This site posed a mixed chemical problem. Its helices offered methionines and aromatic rings, which favor nonpolar partners, while arginines on a helix and a loop offered positive charge. A binder had to cover the greasy surface and still suit the polar groups around it. The target was an HTH MarR-type domain-containing protein from Levilactobacillus, and the starting design was an 80-residue helical minibinder.

Target sequence: MTQPENTQISHLMRQIMRKKQQLIHQHLKPFGEITAHQIMALSYINQHPGAIQQDLVTLTQRRAPTVSVMLKRFERDNLIVRKIPSDNNRNKEITLTEHGQEIVRSFQQATTATDELAIADFTPTQTAQLIALLTQMNQHLDV

Starting design: MEALKEFSELRFYAHSVAVVYFKDDDELEEKFEKVFDEGSDEELFEFMAKELGLTPEELIDKLESAMFNFQDQMDRINGR

Co-folded model of the target and the binder:
Amino acid sequence: MTQPENTQISHLMRQIMRKKQQLIHQHLKPFGEITAHQIMALSYINQHPGAIQQDLVTLTQRRAPTVSVMLKRFERDNLIVRKIPSDNNRNKEITLTEHGQEIVRSFQQATTATDELAIADFTPTQTAQLIALLTQMNQHLDV
Amino acid sequence: MEALKEFSELRFYAHSVAVVYFKDDDELEEKFEKVFDEGSDEELFEFMAKELGLTPEELIDKLESAMFNFQDQMDRINGR
């Protein structure tokens, strides 16, 4: 392998990742201008119904007042509801609305569709070979 | 701007990059949010480069790193 081939592999890996993210972001456009922190927060709430504001502060590394503004925006846009649980918990619990769940499902579907598109005409043997080689590259870089 | 033409998801990852630089600087965070809400993509990019102390090329590298980290973060959130 020559230096141009090694450089080509690195270049292609960066290009592929960027293209996949562009396609996923394009699929989200019908839901408006959603940021990475917003989809992270909505996805976290989807996996953890009853999450509290502090969980999202930890997740995003943003300050609590900034997260509070994001949550008020989610409520305004009918993406979440917040409730004080009947057991007298002082923290409001956050759940997704149906519209919030739609956004998370659309992101997951876009991710899957984009991964499938990238290898659409590969045989099962070609896919297995690619996985094996990428796995070896990944392991070589464990230092 | 030439660098910005190569990275079209600025607004998607802008907070992911900028939050590391806010620390306890509430004024910087407030200025960032105003430019994010009211400015053009070019204005936001120029603000971030200037206020975070990055060349345009360094800012693009940070945005790409945020893009790669986002995939790992989503995998962790989804239990993968």

Every structure and binding outcome here came from computational prediction, and none was measured. Each variant was built on the working design, the best so far, and compared with it. Residues belong to the binder unless identified as the target's.

## Variant 1

D24F/E29Q ranked worse than the starting design. On helix 3, E29 had rested against target R63 and hydrogen-bonded to target T66. Glutamine kept only the hydrogen bond, and the new phenylalanine in the preceding loop merely grazed that arginine. Removing acids near a basic loop may have been costly.

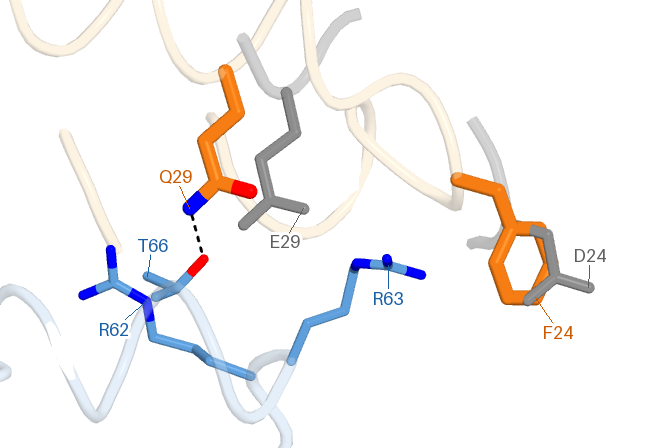
E29Q and D24F near target R62, R63 and T66, with old side chains gray, new ones orange and target residues blue. Here and below, any dashes link polar atoms that lie close in one sampled model; the discussion ignores those that don't recur across predictions.

## Variant 2

F7A/D24Y/F70K was expected to reduce affinity sharply. F70, on helix 5, had nestled against the target's nonpolar A36, I39, M40 and F107. Lysine kept only A36 and turned to target H37, plausibly because its charge suited the patch poorly. A7 also nearly lost touch with target R18, while Y24 found no lasting partner.

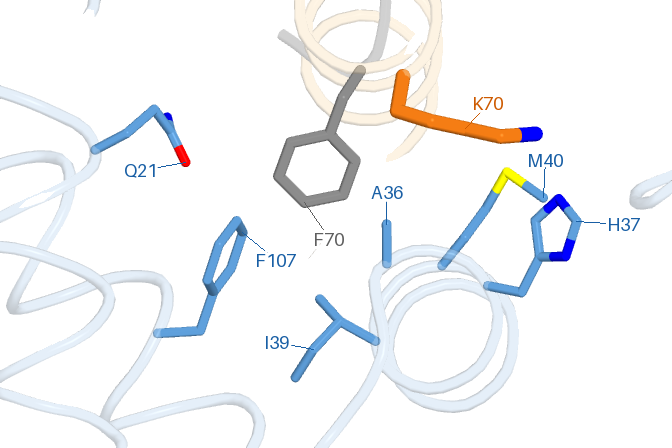
F70K beside target A36, H37, I39, M40 and F107.

## Variant 3

With F12L/N78D, predicted affinity was much lower. The ring of loop residue F12 had spread across target H25, I34, T35, A36 and I39. Leucine retained only A36, including their backbone hydrogen bond, suggesting that it was too small to replace the ring. Position 78 stayed peripheral.

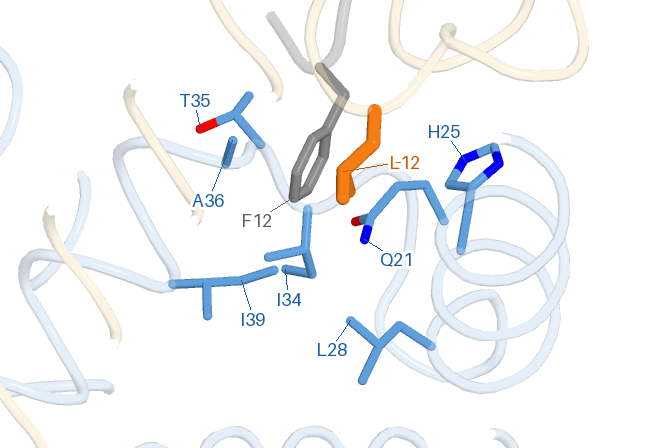
F12L beside target H25, I34, T35, A36 and I39.

## Variant 4

V19L/E29H ranked worse. On helix 2, valine had sat against target Q61 and R62, whereas the longer leucine met target R62 and T66. H29 scarcely reached target R63, and E33 lost its salt bridge to target R62. Extra bulk may have disturbed the fit along this loop.

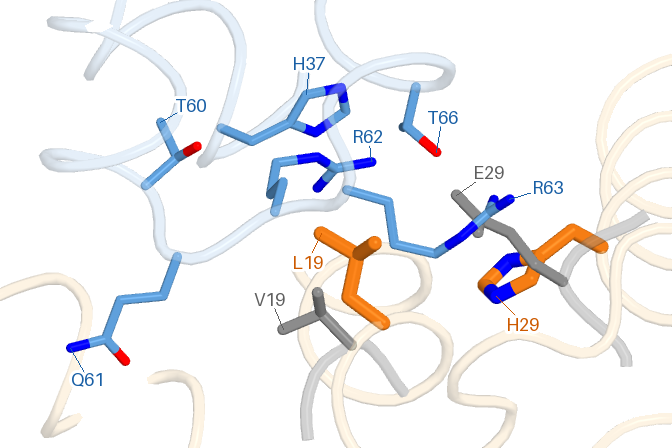
V19L and E29H near target Q61, R62, R63 and T66.

## Variant 5

Predicted affinity was lower for F12K/E29Q. K12 preserved the backbone hydrogen bond to target A36, which needs no particular side chain, but none of the ring's packing. Q29 hydrogen-bonded to target R63 and T66, so the missing ring seemed the likelier cause.

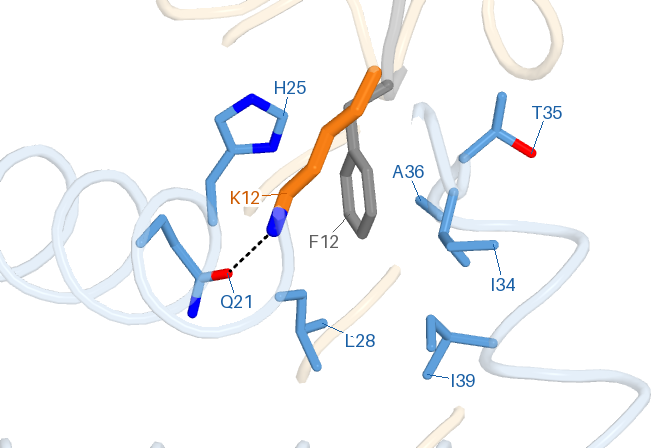
F12K near target H25, I34, T35, A36 and I39.

## Variant 6

D37Y/I77D ranked far worse. I77, near the end of helix 5, had leaned on target M40 and S43. Aspartate, which is costly to strip of water, left that surface and made only a backbone hydrogen bond to target Q47. Y37 gained packing against target E33 and R73, apparently too little to compensate.

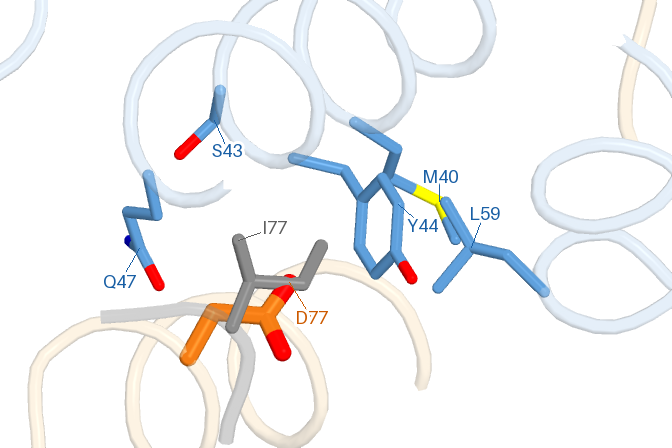
I77D near target M40, S43 and Q47.

## Variant 7

E9N/V19M/I77V was expected to reduce affinity. On helix 1, N9 traded packing against target Q22 for hydrogen bonds to target Q21 and H25. M19 kept valine's partners. V77 touched target S43, Y44 and L59 but lost M40, as did F70, so looser coverage of that methionine may have contributed.

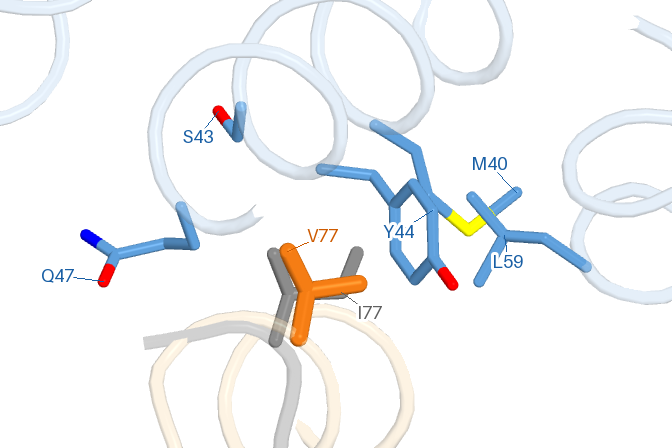
I77V among target M40, S43, Y44 and L59.

## Variant 8

Y13T/S16I/E29Q ranked about the same, and the starting design remained the working design. T13 lost tyrosine's contacts with target Q21 and A36, and Q29 had no stable partner. I16, however, settled against target A36 and H37, which serine had only brushed. That gain may have offset the losses.

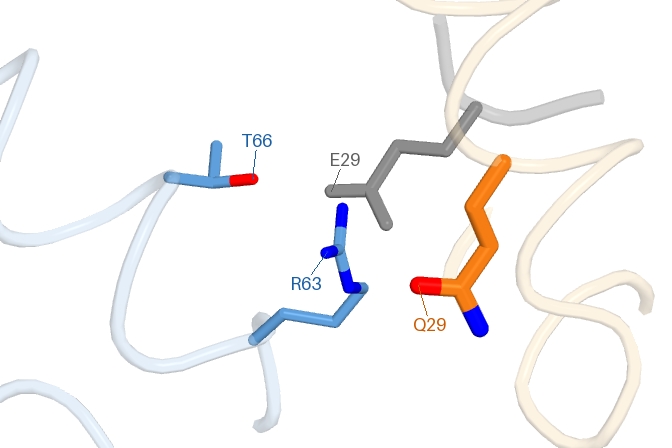
E29Q near target R63 and T66.

## Variant 9

For E29R/F70I, predicted affinity was far lower. R29 brought positive charge toward the target's basic loop and held no contact. I70 lay against target A36 and H37 but gave up I39, M40 and F107, hinting that a nonpolar side chain also needed the ring's shape and reach.

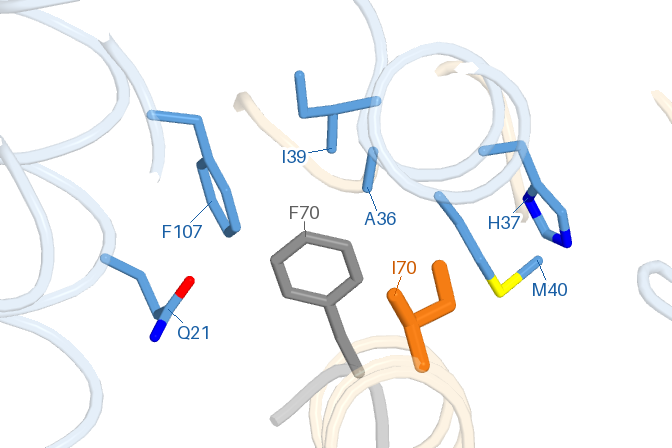
F70I beside target A36, H37, I39, M40 and F107.

## Variant 10

K23F/F70L/Q73V ranked much worse. Previously, F70 had filled the nonpolar patch, Q73 had touched target M40 and K23 had lacked a steady partner. The new complex could not be modelled reliably, so no contacts could explain the result, though it fitted the earlier replacements of F70.

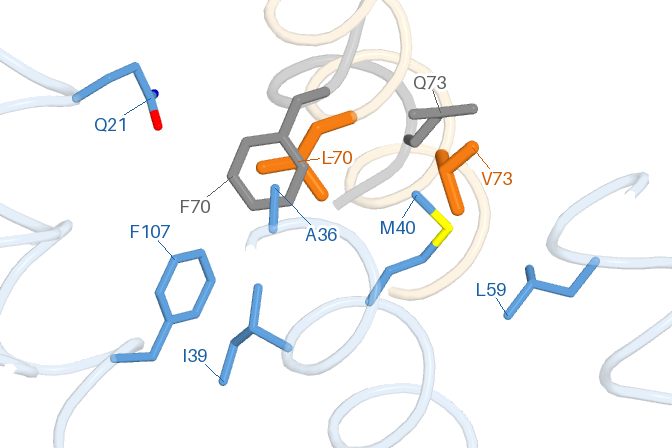
F70L and Q73V near target A36, I39, M40 and F107.

## Variant 11

V20K/Q71M was expected to enhance affinity, and it became the working design. On helix 5, M71 lay against target M17 and Q21 just as glutamine had, while position 20 made no lasting target contact before or after. The contacts therefore did not explain the gain. Methionine may have been a better nonpolar match for target M17, but neither change was tested alone.

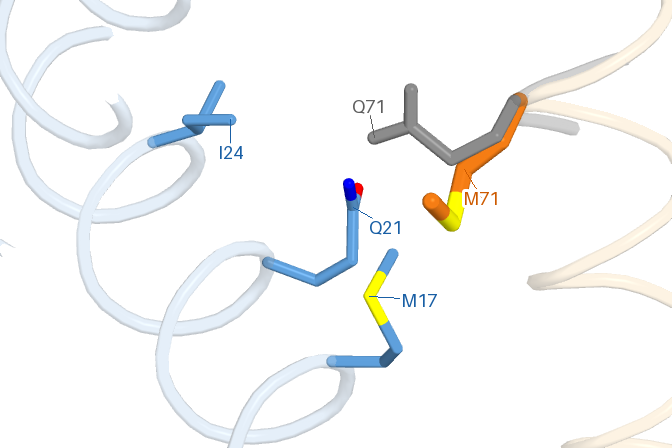
Q71M beside target M17, Q21 and I24.

## Variant 12

E9K/A49L/Q73E ranked worse than this new working design. E9 had hydrogen-bonded to the backbone of target Q22 and touched both that residue and H25. Lysine kept only the Q22 packing and put positive charge near target R18, a plausible penalty. E73 still met target M40, and position 49 stayed out of the interface.

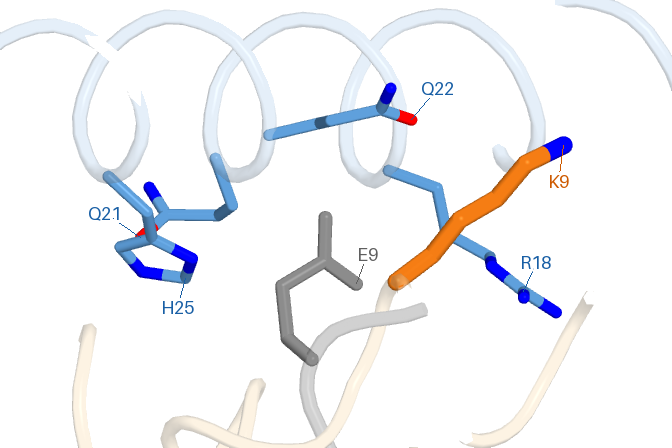
E9K near target R18, Q22 and H25.

## Variant 13

Predicted affinity was much lower with S16D/D24V/Q73L. Where serine had skimmed target A36 and H37, D16 formed a salt bridge to target R62, while neighboring H15 lost its packing on that arginine. Positions 24 and 73 kept their contacts. These shifts did not clearly account for so large a drop, but a new salt bridge was evidently no guarantee of improvement.

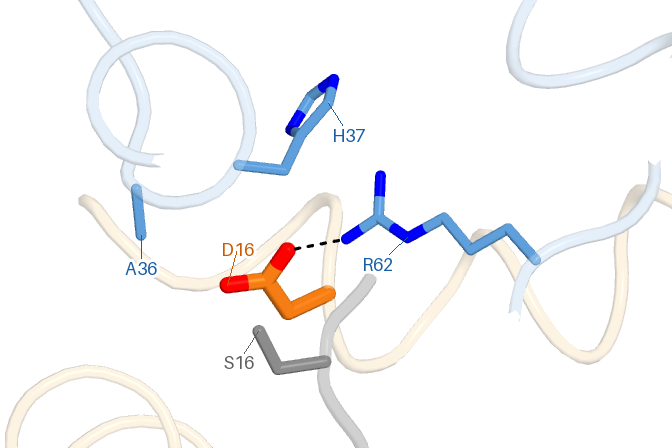
S16D near target A36, H37 and R62.

## Variant 14

F7N/F12V/Y13V was expected to reduce affinity greatly. V12 held on to target H25, T35 and A36 but could not reach I34 or I39. V13 lost the hydrogen bond to target Q21, and N7 largely released target R18. Removing these rings together probably left too little surface in contact.

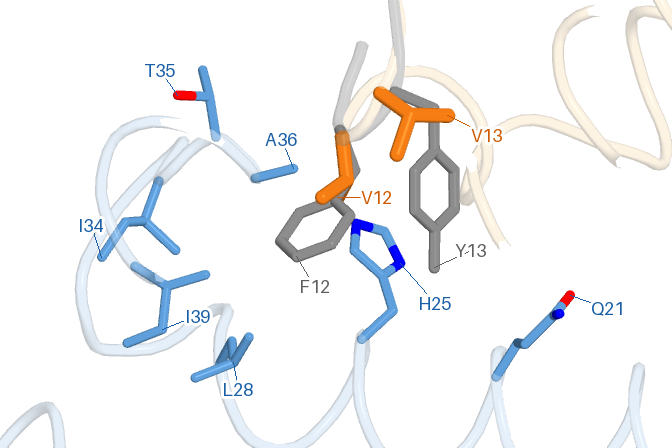
F12V and Y13V near target Q21, H25, I34, T35, A36 and I39.

## Variant 15

V19A/D26P/E29D ranked better and was carried forward as the working design, alongside V20K/Q71M. In the preceding model, E29 had formed a salt bridge to target R63. The shorter D29 bridged both R62 and R63 and kept the hydrogen bond to target T66. A19 still touched target Q61 and R62, and P26 replaced a salt bridge to R63 with packing.

Elsewhere, E6 gained salt bridges to target R14 and R18, and E9 to R18. Smaller side chains may have seated the basic loop more snugly, although no single change could be credited.

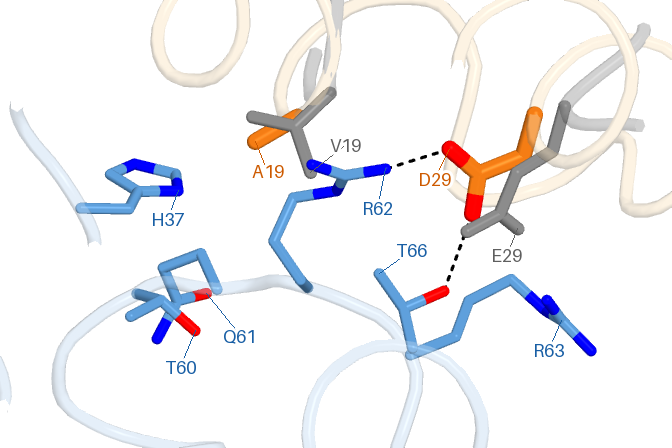
E29D and V19A beside target Q61, R62, R63 and T66.

## Variant 16

With E30D/E33M, predicted affinity was lower. On helix 3, methionine exchanged E33's salt bridge to target R62 for packing against target T66. D30 gained a bridge to target R63, which D29 already served, so it may have been poor compensation. F70 also slipped off target M40.

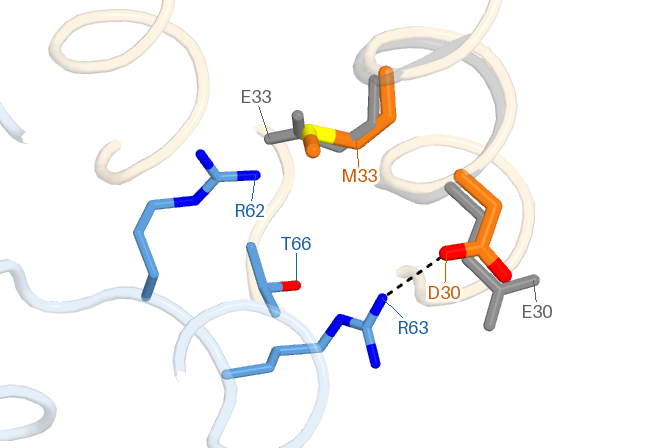
E33M and E30D near target R62, R63 and T66.

## Variant 17

E9R/P26N/D29N ranked far worse. R9 lost the salt bridge to target R18 and faced it with like charge. N29, similar to aspartate in shape but neutral, lost its bridges to target R62 and R63, while N26 supplied only a hydrogen bond to the latter. Charge pairing probably suffered in both regions.

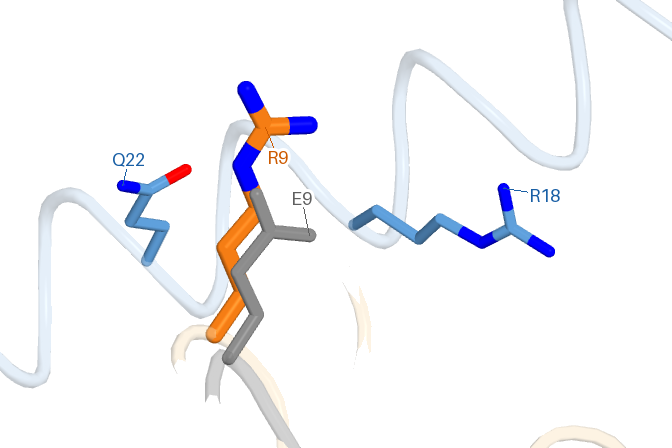
E9R beside target R18 and Q22.

## Variant 18

E9M/E33Q/M71S was expected to reduce affinity substantially. M9 spread over target Q21, Q22 and H25 but could not bridge to R18, and Q33 let go of target R62. S71 was too short to do more than graze target M17. Lost charge pairs and lost nonpolar cover could both have contributed.

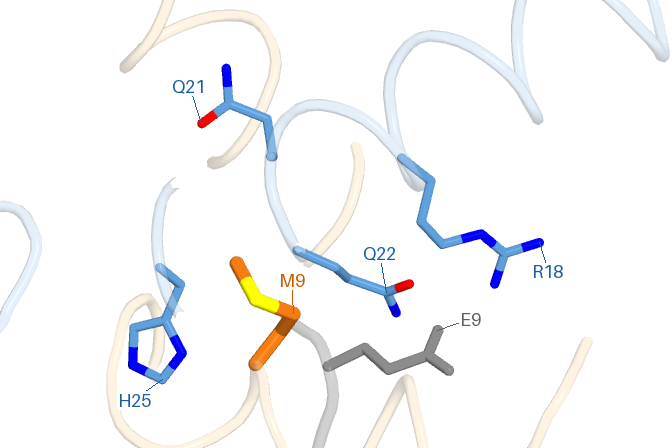
E9M near target R18, Q21, Q22 and H25.

## Variant 19

D25N/F32Y ranked worse. Loop position 25 had no stable target partner in either form, and both rings at position 32 only brushed target R62. P26 lost its packing against target R63, but otherwise the contacts offered little explanation.

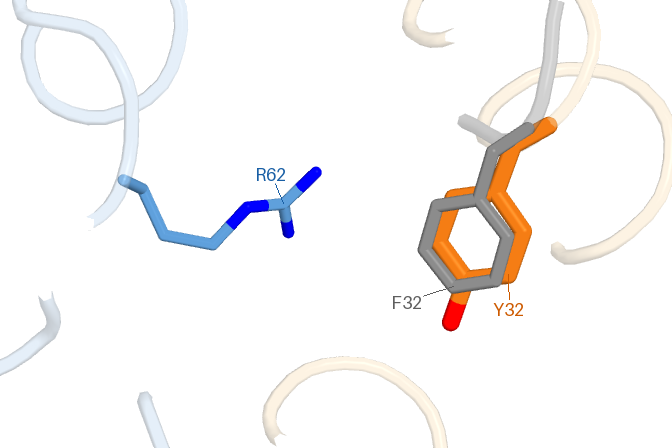
F32Y near target R62.

## What the target favored

The best design overall was variant 15, carrying V19A/V20K/D26P/E29D/Q71M. It ranked better than the start, and its interface was predicted with confidence.

Final design: MEALKEFSELRFYAHSVAAKYFKDDPELDEKFEKVFDEGSDEELFEFMAKELGLTPEELIDKLESAMFNFMDQMDRINGR

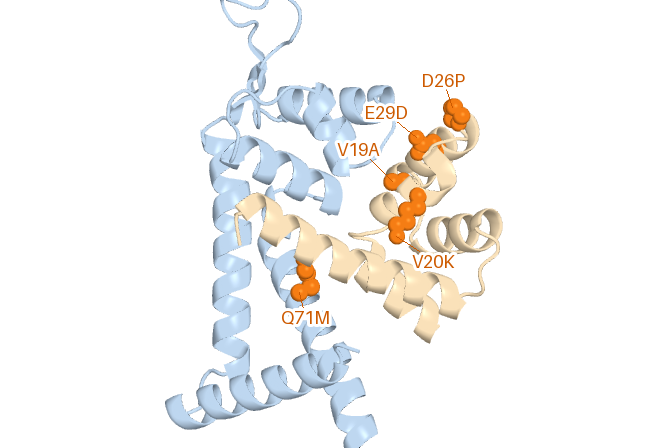
The final complex, with the target pale blue, the binder pale orange and side chains that differ from the start as orange spheres.

Because changes always came in groups, the lessons for individual positions remained inferences. The predictions favored phenylalanine at both 12 and 70, the first spanning target H25, I34, T35, A36 and I39, the second covering target A36, I39, M40 and F107. Every variant that replaced either ring ranked worse. Nonpolar support came from M74 and I77 around target M40, and from F68 and M71 against target M17.

Around this core, the predictions favored acids facing arginines: E6, E9 and E64 toward target R14 and R18, and D29 and E33 toward target R62 and R63. Compact residues at 19 and 26 appeared to suit that basic loop. They argued against aliphatic or charged substitutes for the two rings, extra bulk at 19, a shorter or charged residue at 77, and positive charge at 9 or 29.